Mutating a nanobody against a DNA-binding protein

The target was a DNA-binding protein, or possibly one domain of it: MPGTLLLDSEGLSKLYRKDRTVMALVQAAAEEGVRVATSAMTTLEADYERIHPARIKWILSRVDVHDVTKEITDQAAALLRAHRLHGHTYAIDAAFAVIARDASRPVTVLTSDPEDLTLLCGPSVGVVKV

The starting nanobody, numbered sequentially rather than by an antibody scheme, was: EVQLQASGGGLVQAGGSLRLSCAASRSISSFLEVGWYRQAPGKQRELVASIAVSGSINYPDSVKGRFAISRDNAENTVYLQMNSLKPEDTAVYYCNTIAILNKQFWGQGTQVTVSS

A model of the two together, with the target as the first chain:
């Protein structure tokens, strides 16, 4: 299994806006057969009216967008309880972290704010600030 | 496969300067991190300087203020400028890159010897 590159909302937003760093990392992943992925809630969180919908659709057609199922939210709730975190503040990060923990390893997460995801994803997921 | 070619080592008197270069066979903008490590005889390999993809630069206290890491994306080259060299900086210096999914690549070392 070649592994998984996950984009949180900031990573995905940077891809939408043609950030050269994130574009280079996504291109490197594609060249190595690494799966580029995100969660459905992440696409909602990253959605922004200043980005043309056609561009968003084109990008997302090349990204594995994972459903946020009841199974994932049940696991996310358990994860939040283990870390004594509030669901209303951390729900999207927790669901994303469950997806990252379940993804085909090795896993790298691109985020602009790695502290919460480093905690929630655990040591087996490489959380990288971009 | 990534190949890293380190050069620029040599013999220098204490207080002197050296500049190390590391040429990469692939675009360095596609790495999560690039950096320099060193290993003196009988000691463990240690970080000397790194640049993360975020732009964050890290130095251990032993070299902070004396060493400066930089990169040239157009030339696919990472540099280490070493100033105010001390005999304890004597080591083999290795360049290192960390690719997507945390895979590491190492260059062959270049010897730096600082005489008193």
């Amino acid at each position: 299994m070649p592994g998984t590159l996950l984009l949180d909302s900031e990573g995905l937003s940077k891809l939408y806006r043609k950030d050269r760093t994130v574009m280079a990392l996504v291109q490197a992943a594609a060249e190595e057969g690494v799966r580029v992925a995100t969660s459905a809630m992440t696409t909602l969180e990253a959605d922004y009216e200043r980005i043309h919908p056609a561009r968003i659709k084109w990008i997302l057609s090349r990204v594995d967008v994972h459903d946020v199922t009841k199974e994932i939210t049940d696991q996310a709730a358990a994860l939040l309880r283990a870390h004594r975190l509030h669901g209303h503040t951390y729900a999207i990060d927790a669901a994303f972290a469950v997806i990252a923990r379940d993804a085909s390893r090795p896993v790298t997460v691109l985020t602009s704010d790695p502290e919460d995801l480093t905690l929630l994803c655990g040591p087996s997921v490489g959380v990288v600030k971009v | 496969e990534v190949q890293l070619q380190a050069s620029g080592g040599g013999l220098v008197q204490a207080g002197g300067s050296l500049r190390l270069s590391c040429a990469a066979s692939r675009s360095i903008s596609s790495f999560l991190e690039v950096g320099w490590y060193r290993q003196a005889p009988g000691k463990q390999r240690e970080l000397v300087a790194s640049i993360a993809v975020s732009g964050s630069i890290n130095y251990p206290d032993s070299v902070k203020g004396r060493f400066a890491i930089s990169r040239d994306n157009a030339e696919n080259t990472v540099y280490l400028q070493m100033n105010s060299l001390k005999p304890e900086d004597t080591a083999v210096y290795y360049c290192n890159t960390i690719a997507i999914l945390n895979k590491q690549f190492w260059g062959q070392g270049t010897q730096v010897t600082v005489s008193s």

All structures and binding effects here were computed, not measured, and may be mistaken.

Given R26P/S30G/L101Y, the binder was predicted to bind much worse. Its R26 in CDR1 had formed a salt bridge with target E32, while S30 only grazed a target helix. L101 in CDR3 had packed against target G3, V34, P106 and V107, its backbone hydrogen-bonded to T108. The mutant had no reliable placement, but proline cannot form a salt bridge, and tyrosine may have been too bulky. The start remained the working design.

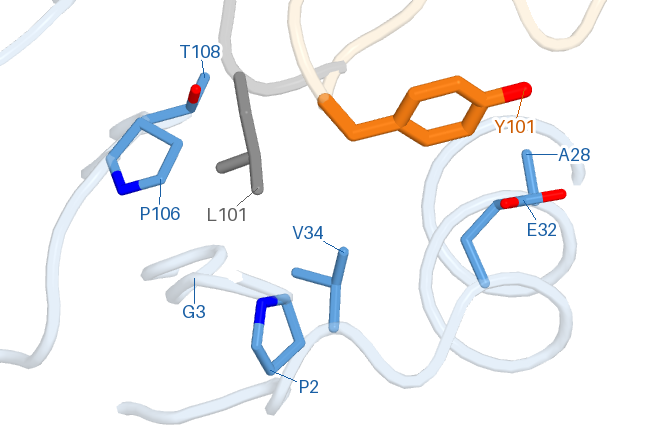
L101Y near target G3, V34 and P106, with the old side chain gray, the new one orange and target residues blue. These views use one predicted model apiece and draw its polar contacts as dashes; the text counts only contacts that most of the models share.

Introduced into the working design, V53F/I100G produced a large predicted loss in binding. The binder's V53 in CDR2 had rested against target T21, and I100 in CDR3 against target L25 and V34. No dependable pose emerged. Glycine removed a hydrophobic side chain and phenylalanine needed more room, so either could have been responsible. Neither was kept.

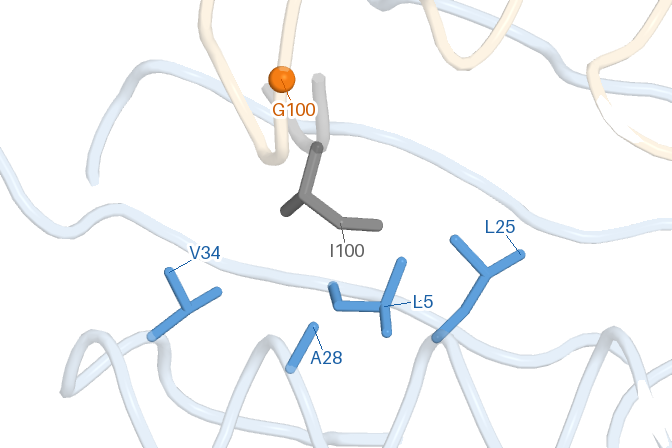
I100G beside target L5, L25, A28 and V34.

Predicted binding after R26G/L32M was far weaker, and the pair was dropped. The binder's L32 in CDR1 had lain against target L25 and V128, bridging a helix and a strand. Methionine is also hydrophobic, but longer and unbranched, while glycine gave up the charge facing target E32. With no trustworthy pose, the two effects could not be separated.

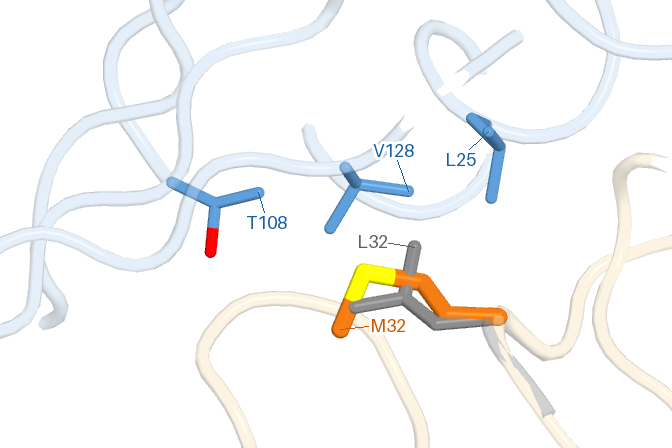
L32M beside target L25, T108 and V128.

In the prediction, the S29H/S30M/V53D mutant was severely impaired. Both CDR1 serines had brushed target A24 and L25, where larger side chains may not have fitted. Aspartate put a charge where valine had packed on target T21. These explanations stayed tentative without a credible pose, and the working design stood.

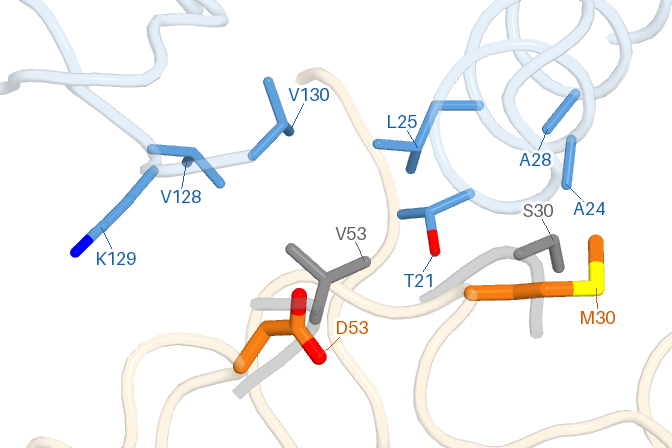
S30M and V53D near target T21, A24, L25 and A28.

The computed verdict on S29T/F31P/L101G was a probable loss in affinity. Binder T29 made only light contacts, now with target A28 and E31, and P31 lost phenylalanine's faint touch on target L25. G101 merely skimmed the patch that leucine had packed against, which plausibly cost binding. Binder I100 gained target A28, N102 gained target P106, and K103 replaced R26 as the partner of target E32, but this did not compensate. The mutant was set aside.

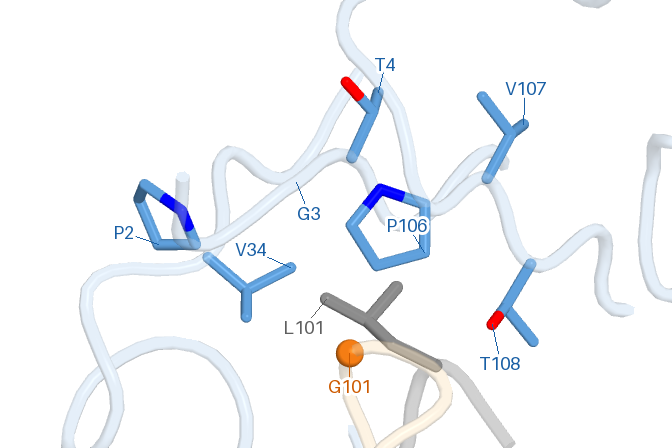
L101G beside target G3, V34, P106 and V107.

With S30V/F31R/L32F, the binder was expected to bind far less well. Its S30 and F31 had only grazed the helix carrying target L25, whereas L32 had packed against that residue. A rigid ring might not fit leucine's space, and arginine brought charge near a nonpolar surface. The mutant could not be placed with confidence and was discarded.

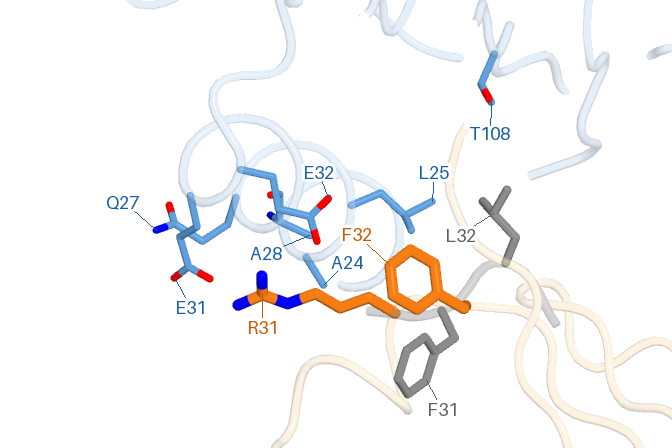
L32F and F31R, laid onto the earlier design's pose, near target L25, A28 and E32.

Added to the working design, S29L/L32D/L101P caused a steep fall in modelled binding, and was rejected. No convincing pose remained. Aspartate is poorly suited to hydrophobic partners such as target L25 and V128. Proline lacks a backbone NH and might have disturbed the hydrogen bond to target T108, while leucine enlarged a lightly touching serine.

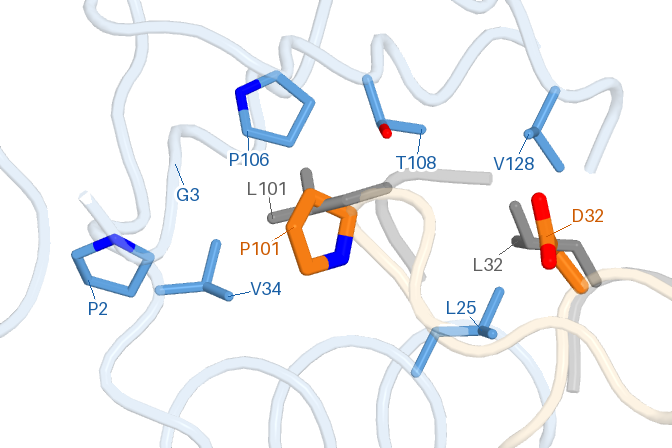
L101P and L32D near target L25, V34, P106, T108 and V128.

Binding after S29V/L32G/S54Y was computed to be much weaker. Glycine stripped away the side chain that had met target L25 and V128. Tyrosine replaced the small CDR2 serine lying against target K129, and valine added bulk near target A24. The pose was too uncertain to single out a cause, and nothing was carried forward.

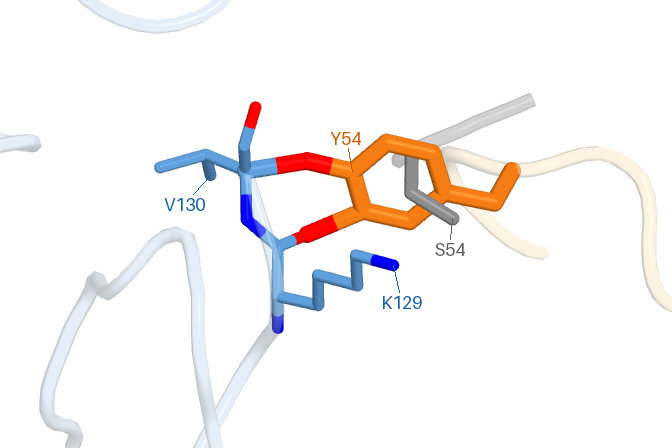
S54Y beside target K129 and V130.

As modelled, the F31Y/V53D/L101N mutant was badly impaired, and it too was dropped. It had no reliable pose. The added hydroxyl at binder position 31 was a modest change at a marginal contact. The likelier cost was making two packing residues polar, one facing target T21 and the other target V34 and P106.

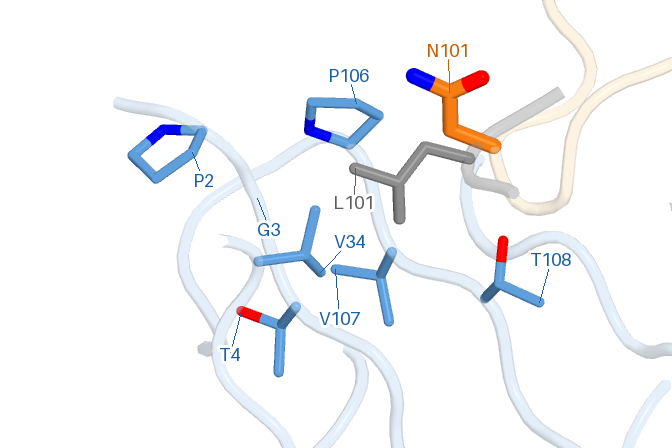
L101N, laid onto the earlier design's pose, near target G3, V34, P106 and T108.

The forecast for S29P/S30P/S54P was a large loss in affinity. The first two serines had skimmed the target helix, and the third had met target K129. Prolines restrict the backbone and may have distorted CDR1 and CDR2, although no dependable pose was available to show it. The working design was unchanged.

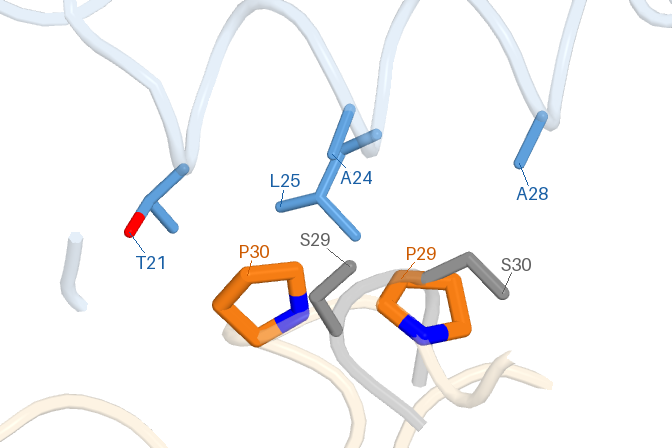
S30P and S29P, laid onto the earlier design's pose, near target T21, A24, L25 and A28.

Given S30G/S54I/N102T, the binder was predicted to bind about as before. Its G30 and T102 kept the light contacts of their predecessors, while I54 packed on target V130 instead of K129. Binder V53 gained target L25, and I100 gained target A28 and E32, but L101 lost target V107 and the hydrogen bond to T108. These shifts apparently cancelled, and the mutant was not adopted. Its tolerance of S30G suggested that R26P or L101Y had harmed the first mutant.

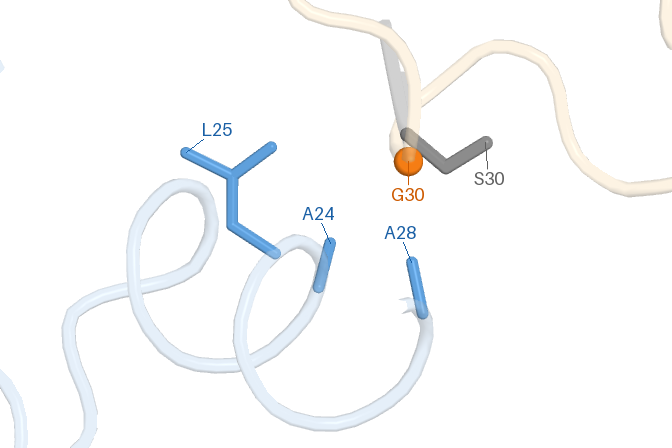
S30G beside target A24, L25 and A28.

Placed in the working design, R26K/L32Q/I100F produced a heavy predicted loss in binding and was not retained. Lysine preserved the charge facing target E32, though with less reach. Glutamine was polar and phenylalanine bulky, at two positions that had packed on target L25. Poor fit there was plausible, but no credible pose confirmed it.

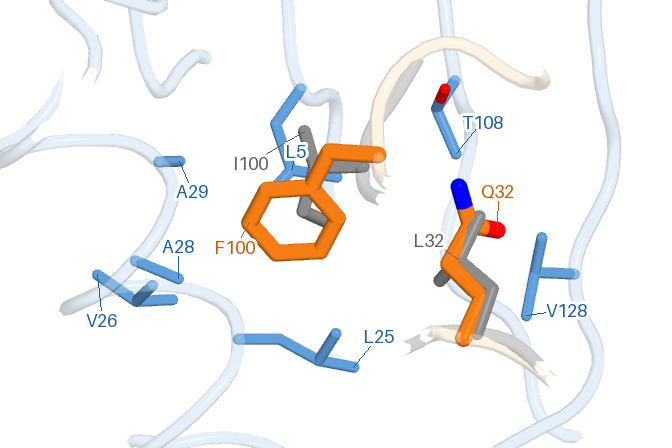
I100F and L32Q near target L5, L25, A28 and V128.

Predicted binding after S29A/S54D was stronger, and this mutant became the working design. Binder A29 still touched target A24 and L25 lightly and now also grazed T21. D54 packed against target K129, as serine had. Alanine suits a nonpolar helix face, and a negative charge near lysine may have helped, although no salt bridge appeared. Neither mutation was tested alone.

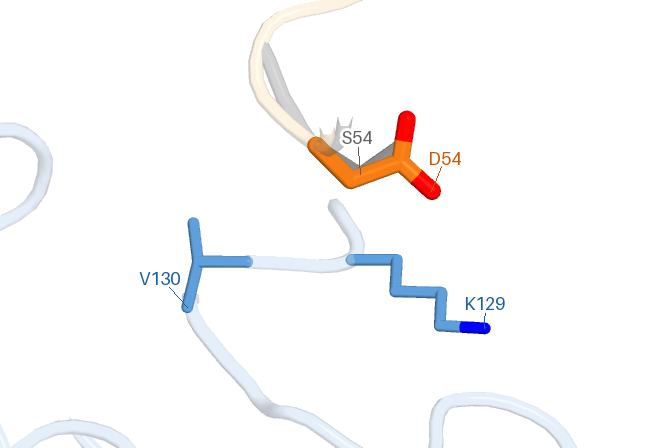
S54D beside target K129 and V130.

In computed binding, the R26L/F31I/L101V mutant was impaired, so it was passed over. Binder L26 made no stable contact, and K103 took over the salt bridge to target E32. I31 grazed target L25 as before. The shorter V101 kept target V34 and P106 and gained a backbone hydrogen bond to T108, but lost G3. Binder I100 traded target L25 for A28. Losing arginine or shortening leucine could each have explained the decline.

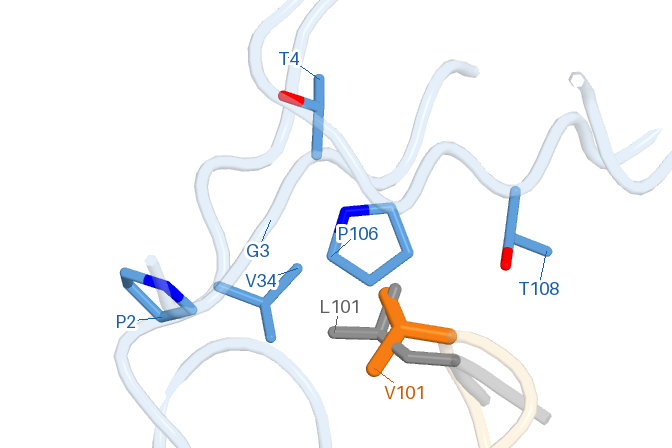
L101V beside target G3, V34, P106 and T108.

The prediction for S56A/N102Q/Q104E was a probable gain in affinity, and all three joined the working design. Binder positions 56 in CDR2 and 104 in CDR3 had no lasting target contact before or after. Q102, longer than asparagine, just reached target T108 and G126, where N102 had made no stable contact in the preceding design. That reach may have helped, but such light contacts explained little.

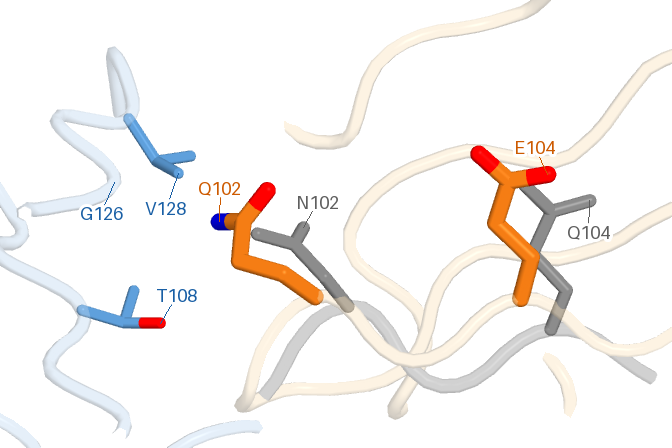
N102Q and Q104E near target T108, G126 and V128.

With I57L/A99G/K103Q, the binder was expected to bind better, and these mutations were also carried forward. Its positions 57 in CDR2 and 99 in CDR3 stayed out of regular contact, while Q103 newly brushed target E32. Binder I100 exchanged packing on target L25 for E32. Glycine next door may have let CDR3 settle differently, though the contacts did not establish the cause.

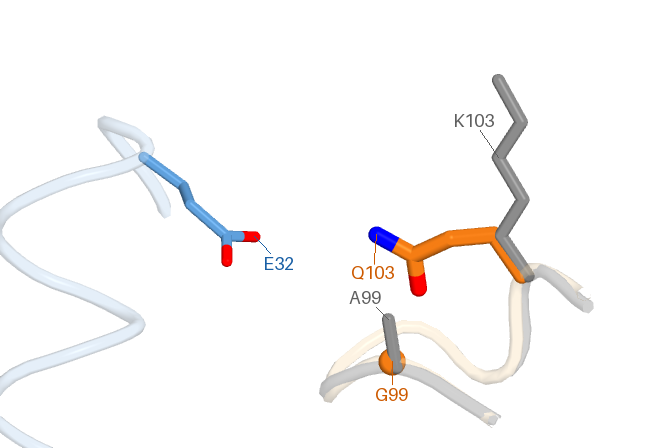
K103Q and A99G near target E32.

Introduced into the working design, A29V/V53I/Q102F brought a large loss in predicted binding and was rejected. Binder V29 now packed on target A24, and I53 on T21, where V53 had by then been resting on L25. F102 packed against target T108, G126 and V128, but could not make the hydrogen bond that Q102 had by then formed with the G126 backbone. Binder D54 also lost target K129. The added packing seemingly failed to repay these losses.

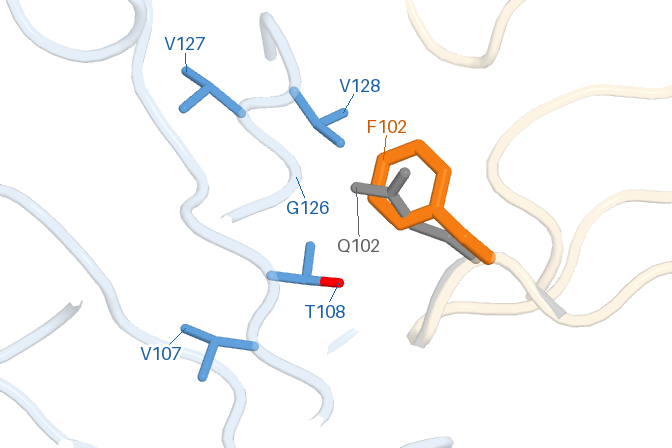
Q102F beside target T108, G126 and V128.

The best design overall therefore carried S29A/S54D/S56A/I57L/A99G/N102Q/K103Q/Q104E. It had a confidently modelled interface and was predicted to bind far better than the start.

Its sequence was: EVQLQASGGGLVQAGGSLRLSCAASRSIASFLEVGWYRQAPGKQRELVASIAVDGALNYPDSVKGRFAISRDNAENTVYLQMNSLKPEDTAVYYCNTIGILQQEFWGQGTQVTVSS

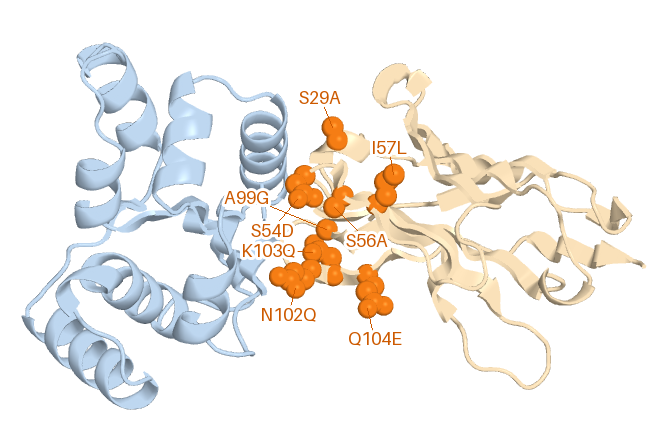
The final complex, with the target pale blue, the binder pale orange and side chains differing from the start as orange spheres.

The predictions favored keeping an aliphatic core on the binder. L32 packed on target L25 and V128, and V53 on target L25. L101 covered target G3, V34 and P106. I100 lay against target A28, A29, E32 and V34, with a backbone hydrogen bond to T108. Around this core, they favored arginine at binder position 26 for the salt bridge to target E32, aspartate at 54 against target K129 and V130, glutamine at 102 to hydrogen-bond with the target G126 backbone, and a small residue at 29.

They disfavored shrinking the core residues or making them aromatic or polar, enlarging binder position 29, and putting prolines in the contact loops. Every mutant that altered R26, L32, V53, I100 or L101 fared worse, although mutations always came in groups, so no single requirement was isolated. The predicted gains came from modest changes around a preserved core.